# Fitting a nanobody to the helices of an MPN domain

A binder at this site must cover exposed hydrophobic side chains on two helices while accommodating nearby charges of both signs and the polar backbone of adjoining loops. The target is an MPN domain-containing protein from Bacillota. All structures and binding effects described here are predicted by computation, not measured.

Target sequence: MGVADSSSKKKPGGVHQGHRQRVKQEFMARGLAGMPDHRALELLLFFSIPQGDVNPLAHELVEQFGSLAGVFNATREQLLAVKGIGENTATLIHLMPALAGRYLEERSSFEGQLTDSWHFKELLMPLFFGARNEMVYVVCMDGKQKLISCRKLGEGVPDQVEVTGRQVVEAALACGATRVALAHNHVSGIAMCSAQDVHTTKYLAQLLRQVGVCLVDHFVIAEDEMVSMRESGYLTV

Starting nanobody: QLQLVESGGGLVQAGGSMRLSCAASRNIETYIMGWHRQAPGKQRELVAKIYRTKTNYADSVKGRFTISRDNTKNTVYLQMNSLKVEDTAVYYCAAFSISELQLYWGQGTQVTVSS

The predicted pose of the binder on its target:
Amino acid sequence: MGVADSSSKKKPGGVHQGHRQRVKQEFMARGLAGMPDHRALELLLFFSIPQGDVNPLAHELVEQFGSLAGVFNATREQLLAVKGIGENTATLIHLMPALAGRYLEERSSFEGQLTDSWHFKELLMPLFFGARNEMVYVVCMDGKQKLISCRKLGEGVPDQVEVTGRQVVEAALACGATRVALAHNHVSGIAMCSAQDVHTTKYLAQLLRQVGVCLVDHFVIAEDEMVSMRESGYLTV
Amino acid sequence: QLQLVESGGGLVQAGGSMRLSCAASRNIETYIMGWHRQAPGKQRELVAKIYRTKTNYADSVKGRFTISRDNTKNTVYLQMNSLKVEDTAVYYCAAFSISELQLYWGQGTQVTVSS
Repeated sequence: MGVADSSSKKKPGGVHQGHRQRVKQEFMARGLAGMPDHRALELLLFFSIPQGDVNPLAHELVEQFGSLAGVFNATREQLLAVKGIGENTATLIHLMPALAGRYLEERSSFEGQLTDSWHFKELLMPLFFGARNEMVYVVCMDGKQKLISCRKLGEGVPDQVEVTGRQVVEAALACGATRVALAHNHVSGIAMCSAQDVHTTKYLAQLLRQVGVCLVDHFVIAEDEMVSMRESGYLTV
Repeated sequence: QLQLVESGGGLVQAGGSMRLSCAASRNIETYIMGWHRQAPGKQRELVAKIYRTKTNYADSVKGRFTISRDNTKNTVYLQMNSLKVEDTAVYYCAAFSISELQLYWGQGTQVTVSS
């Protein structure tokens, strides 16, 4: 469905205020539902490219990176290599998934208890959306596993994420947690618990126990898959 | 090396109150400070902890005990109200250094609650 938006190809020369206003009003009336990737991206580009026709640029970005998600996952260097993309536009594109993740984190603080792996999956999977590097999150909870906060501890170098005991303990205690879970991703590969991940997790569990905090699980995420160390038999609480 | 010295323990009747103090040999602002207790034949358990302005309590003491700190005196307090015979234990002050990932203990002070 959704015939391609051929109107964007029929606008030779400077389509300016009228076109931009219509796209903005379409969004205000109907949101992004039914809007093709290039039109949604075009709308975003209005805010970093104040004049001129950005439709060809939006099409090029989607073509080069495969989808709207592909554009948001592109590295800064890949984005800057596209003619017409400057520092402000690259920053804006990277800002979108970061703000979305933060919004979802804050919204989730009003949700119920994290009692099952699927509760953790709903909380965590969006936070790794658009990740270009390995990242580590700590999920801080009270004694009934009600969410207190979910915080990013850091991003690693391309191959590995490094989690230090100091960072984990400080994050857990700063939010007053008595229970925590860890999550990290693999940018390429599968969601699989490495021997090093298990070893590090057991060390952190013992460390946290010394300060009255229970490490209830560690989740490994790759693409749209999440694996629990506890359900996989590597971690007991 | 951080030294911790507890004081204020002793004998008290059930329903009474008691305040424990823990003097530290250096500034404690960056430490996780806590009180643990060990009843005879039992494992040591966390009673209360404080980090910056955040406090946590064991369920068995919530509403009766209050942990506080005075960073200018390098001292941590445990105010114990409505004491029960079950609160009888040796109470230990503990400090956890985030930078060293190390836990320091005091020598303990006996609290005995008589019926």

Numbering runs sequentially along each chain, without an antibody scheme. Each design carries substitutions in the parent sequence, the best nanobody so far, and is compared with it.

## The helical face and its bordering loops

At the start, nanobody Ile32 in CDR1 and Tyr51 in CDR2 rest against target Leu173. From CDR3, Phe96 covers target Leu207 and Val211, Ile98 lies against target Arg166 and Glu170, and Leu101 meets target Arg166 and Leu207.

The first design combines Lys49Trp and Lys54Leu in CDR2, and predicted binding is weaker. Nanobody Lys49 donates a hydrogen bond to the backbone of target Val211, while Lys54 grazes target Leu173, Ala174 and Gly176. A rigid indole may be unable to replace lysine's flexible reach, although the variant has no reliable placement to confirm this.

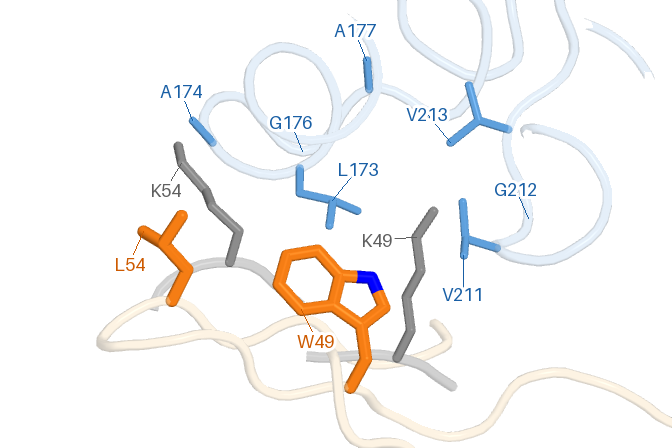
Lys49Trp and Lys54Leu near target Leu173, Gly176 and Val211, with old side chains gray, new ones orange and target residues blue. These views use one predicted model apiece and draw its polar contacts as dashes; only those that persist from model to model count as bonds in the text.

Tyr51Arg, Lys54Gly, Ile98Pro and Ser99Phe together give a predicted loss. The new contacts are uncertain, but the design removes the ring covering target Leu173, and proline may distort CDR3 where it meets target Arg166 and Glu170.

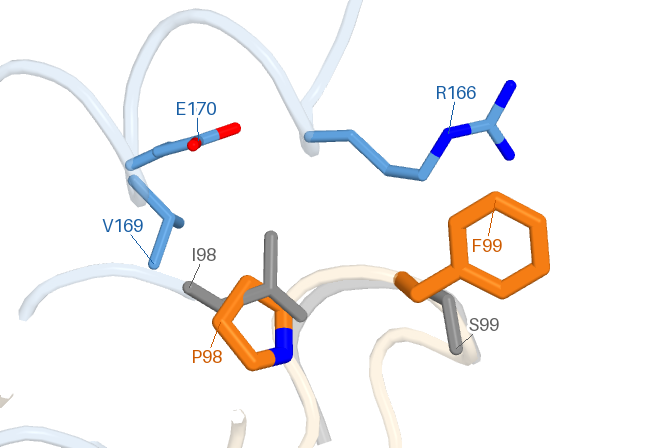
Ile98Pro and Ser99Phe, overlaid on the parent's pose beside target Arg166, Val169 and Glu170.

Pairing Ile98Trp with Leu103Gln in CDR3 is computed to be unfavorable. No clear binding mode emerges. Nanobody Leu103 only brushes target Gln210 in the parent, so one plausible cause is tryptophan's bulk against the helix bearing target Arg166.

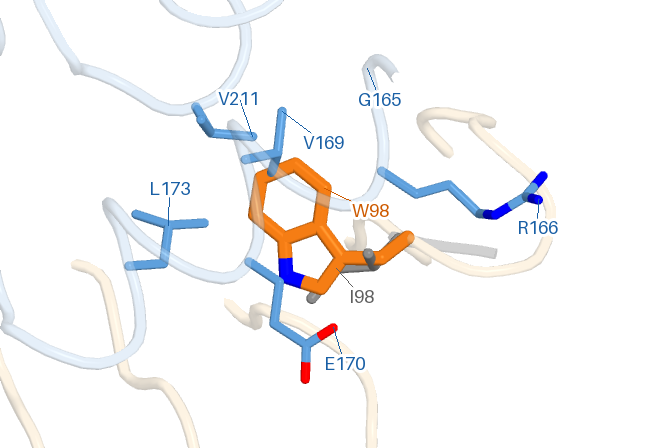
Ile98Trp, overlaid on the parent's pose near target Arg166, Val169, Glu170 and Leu173.

A design with Arg52Lys, Phe96Tyr, Ser99Tyr and Leu101Lys is expected to reduce affinity. It alters nanobody Arg52, which forms a salt bridge with target Glu170, and brings a hydroxyl and a charge to positions touching target Leu207. Burying those polar groups could be costly, though the bound geometry is unresolved.

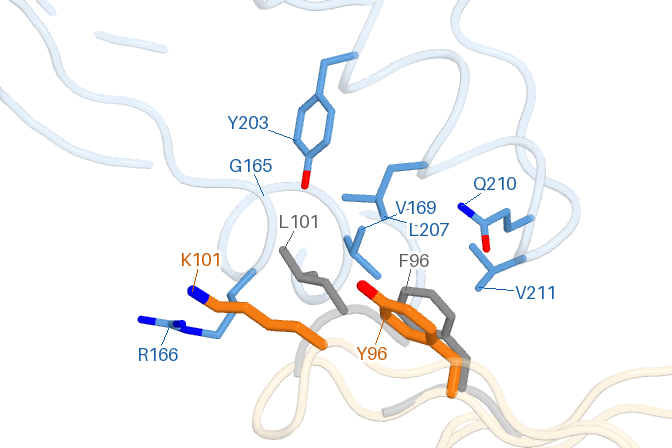
Phe96Tyr and Leu101Lys, superimposed on the parent's pose by target Arg166, Leu207 and Val211.

With Ile32Val, Tyr51Glu, Asn56Ser and Ile98Asp, predicted binding weakens. The model cannot place this variant with confidence. Two new carboxylates may repel target Glu170, and serine may be too short to keep the hydrogen bond from nanobody Asn56 to the backbone of target Gly176.

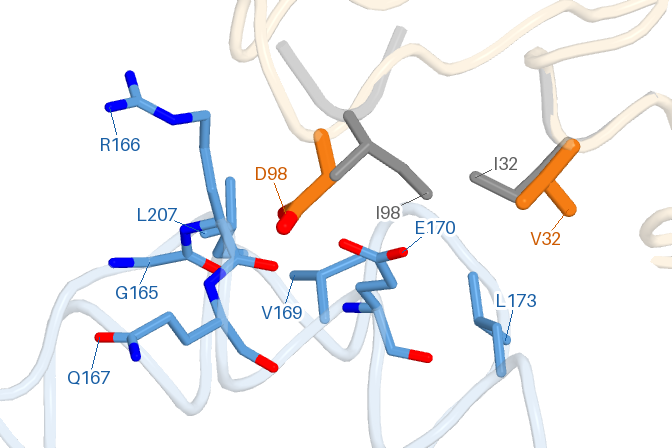
Ile98Asp and Ile32Val, overlaid on the parent's pose near target Arg166, Glu170 and Leu173.

Tyr51Lys with Leu103His brings a predicted loss. Lysine probably covers target Leu173 less well than a flat ring does, but without a dependable structure its effect cannot be separated from that of histidine near target Gln210.

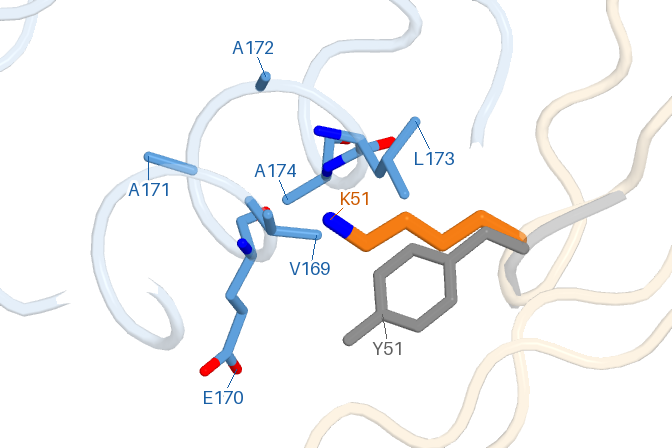
Tyr51Lys, superimposed on the parent's pose beside target Glu170, Leu173 and Ala174.

Phe96Tyr and Ser99Tyr, now on their own, are computed to be unfavorable. This pair therefore suffices for a loss, though its contacts are unknown. The hydroxyl at nanobody position 96 may suit target Leu207 and Val211 poorly, or the ring at 99 may crowd target Arg166.

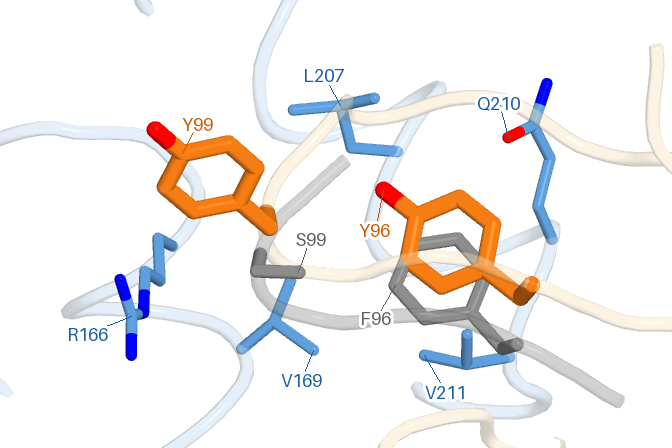
Phe96Tyr and Ser99Tyr with target Arg166, Leu207 and Val211.

The next design carries Lys49Arg, Thr55Ile, Ser97Asp and Ser99Glu, and predicted binding is stronger. Nanobody Arg49 keeps the backbone hydrogen bond to target Val211, adds one to the backbone of target Ala177 and leans on target Leu173. Its branched guanidinium can donate in several directions at once. Nanobody Glu99 forms a salt bridge with target Arg166, which serine hardly reaches.

Nearby, nanobody Leu46 and Asn56 gain packing against target Gly212 and Gly176, respectively. Nanobody positions 55 and 97 make no stable contact before or after, so the new polar links are the likeliest explanation, though neither is isolated. All four substitutions enter the parent sequence.

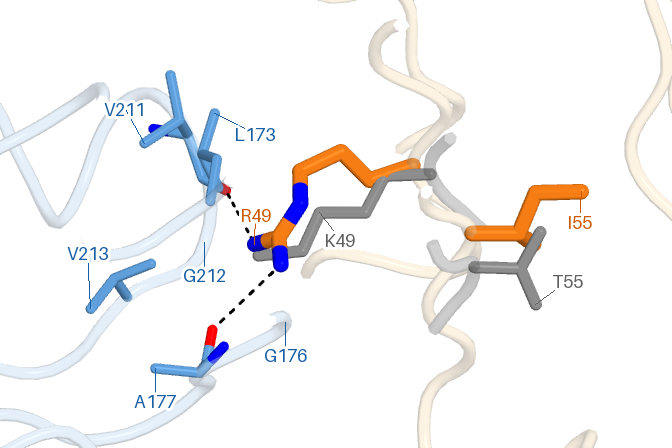
Lys49Arg and Thr55Ile, shown with target Leu173, Ala177 and Val211.

## Around target Glu170, Leu173 and Gln210

Against this new parent, Tyr51Ala and Leu103Gln produce a large predicted loss. In the parent, nanobody Tyr51 both covers target Leu173 and hydrogen-bonds to target Glu170, while Leu103 sits against target Gln210. The variant's orientation is uncertain, but alanine lacks the ring and hydroxyl needed for tyrosine's two jobs.

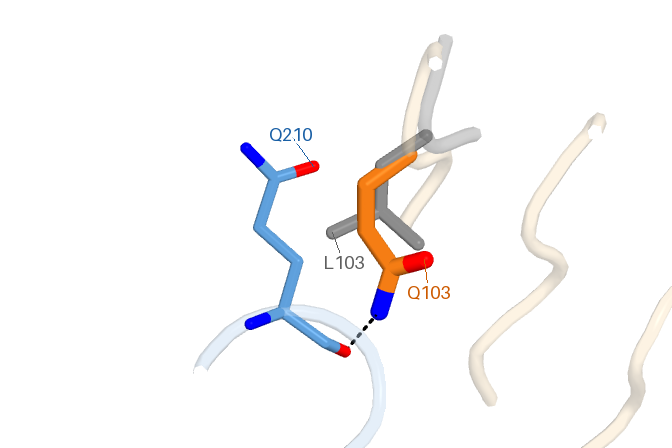
Leu103Gln beside target Gln210.

Arg49Gly with Ile98His is expected to reduce affinity sharply. Glycine removes the side chain linking two stretches of target backbone, and histidine puts a polar ring where isoleucine contacts target Arg166, Val169 and Glu170. Either could matter, and no trustworthy complex distinguishes them.

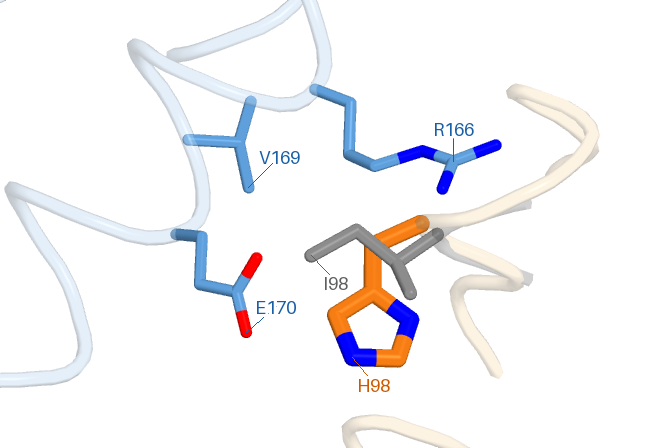
Ile98His, overlaid on the parent's pose near target Arg166, Val169 and Glu170.

Combining Arg49Leu, Tyr51Phe, Phe96Thr and Ile98Arg makes predicted binding much weaker. Both CDR2 substitutions delete hydrogen-bond donors, threonine offers less surface to target Leu207 and Val211, and the new arginine may repel target Arg166. These remain inferences, since the design finds no well-defined position on the target.

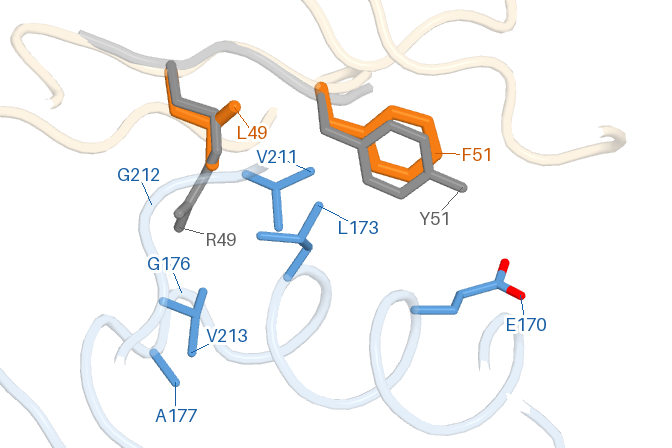
Arg49Leu and Tyr51Phe, superimposed on the parent's pose by target Glu170, Leu173, Ala177 and Val211.

Arg52Lys, Phe96Tyr, Ile98Val and Leu101Ile are computed to be strongly unfavorable. Nanobody Arg52 only skims target Glu170 in this parent, which suggests that reshaping three CDR3 packing residues matters more, although their new contacts cannot be assigned. Chemically conservative changes can evidently be costly as a group.

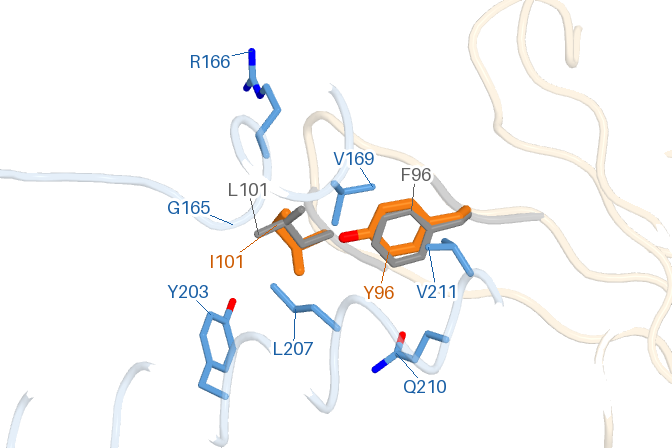
Phe96Tyr and Leu101Ile, overlaid on the parent's pose near target Gly165, Leu207, Gln210 and Val211.

## The patch formed by target Val169, Leu173 and Val211

Ile32Val with Ile98Leu yields a large predicted gain. Nanobody Val32 retains isoleucine's contacts with target Leu173 and Val211. Leu98 packs against target Val169 but gives up contact with target Arg166 and Glu170, and packing on target Gly176 passes from nanobody Asn56 to Lys54.

These contacts do not explain the size of the gain. Leucine branches farther from the backbone and may fit the helix more comfortably, but neither substitution is tested alone. Both join the parent sequence.

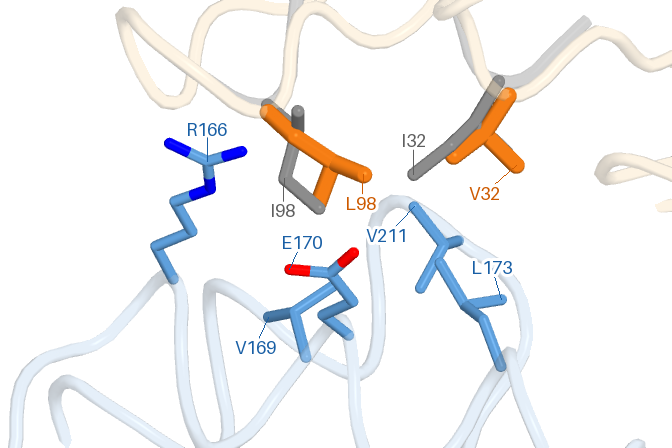
Ile98Leu and Ile32Val with target Val169, Leu173 and Val211.

Thr30Ser and Val32Ala, both in CDR1, are expected to enhance affinity. Nanobody position 30 has no lasting target contact in either form, and Ala32 keeps target Leu173 while releasing target Val211. Nanobody Tyr51, Phe96 and Leu98 gain packing on target Ala174, Val169 and Glu170, respectively, so a smaller residue at 32 may let its neighbors settle closer. The pair is carried forward.

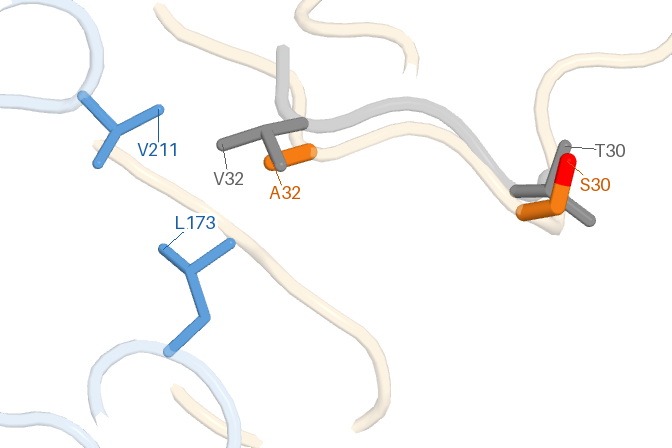
Val32Ala and Thr30Ser, shown with target Leu173 and Val211.

Lys54Ile together with Phe96Leu gives a predicted loss. Nanobody Lys54 lies along target Ala174, Cys175 and Gly176, whereas isoleucine reaches only the alanine. Nanobody Leu96 keeps target Val211 and picks up Leu207, but loses Val169 and Gln210. Elsewhere, nanobody Leu46 gains contact with target Gly212, and Ala32 leaves target Leu173. Reduced coverage is a plausible cause, and the parent sequence is retained.

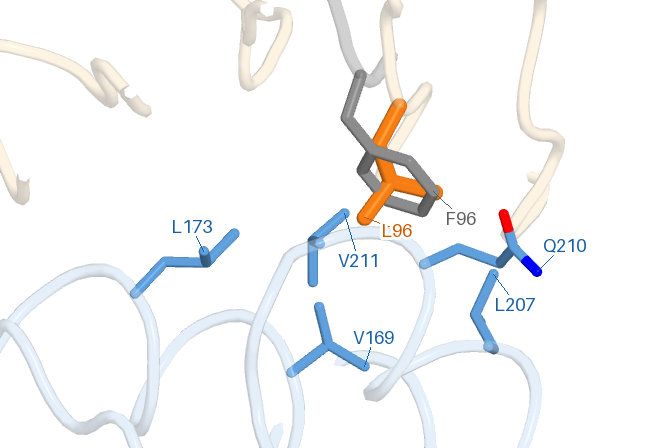
Phe96Leu among target Val169, Leu207, Gln210 and Val211.

## The whole interface

The best design overall is the one produced by Thr30Ser and Val32Ala. Relative to the start it carries Thr30Ser, Ile32Ala, Lys49Arg, Thr55Ile, Ser97Asp, Ile98Leu and Ser99Glu, with much stronger predicted binding and a confidently modelled interface.

Final nanobody: QLQLVESGGGLVQAGGSMRLSCAASRNIESYAMGWHRQAPGKQRELVARIYRTKINYADSVKGRFTISRDNTKNTVYLQMNSLKVEDTAVYYCAAFDLEELQLYWGQGTQVTVSS

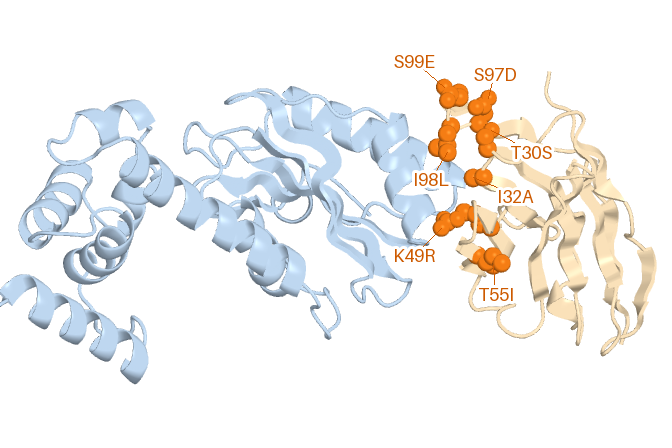
The final complex, with the target pale blue, the nanobody pale orange and side chains that differ from the start as orange spheres.

The predictions favor a closely fitted hydrophobic center. The nanobody supplies a small residue at 32 against target Leu173, phenylalanine at 96 across target Val169, Gln210 and Val211, and leucine at 98 along target Val169, Glu170 and Leu173. Leucines at 101 and 103 extend the cover to target Leu207 and Gln210.

Around that center, they favor polar groups with specific partners. Nanobody Arg49 links the backbones of target Ala177 and Val211, Tyr51 and Arg52 engage target Glu170, and Glu99 pairs with target Arg166. Nanobody Lys54 and Asn56 hold the loop around target Gly176.

Because substitutions come in groups, the cautions for individual positions are tentative. The predictions disfavor designs that strip hydrogen-bond donors from nanobody position 49, replace Tyr51 or Phe96, put an aromatic ring at 99, or place a charge, proline or bulky ring at 98.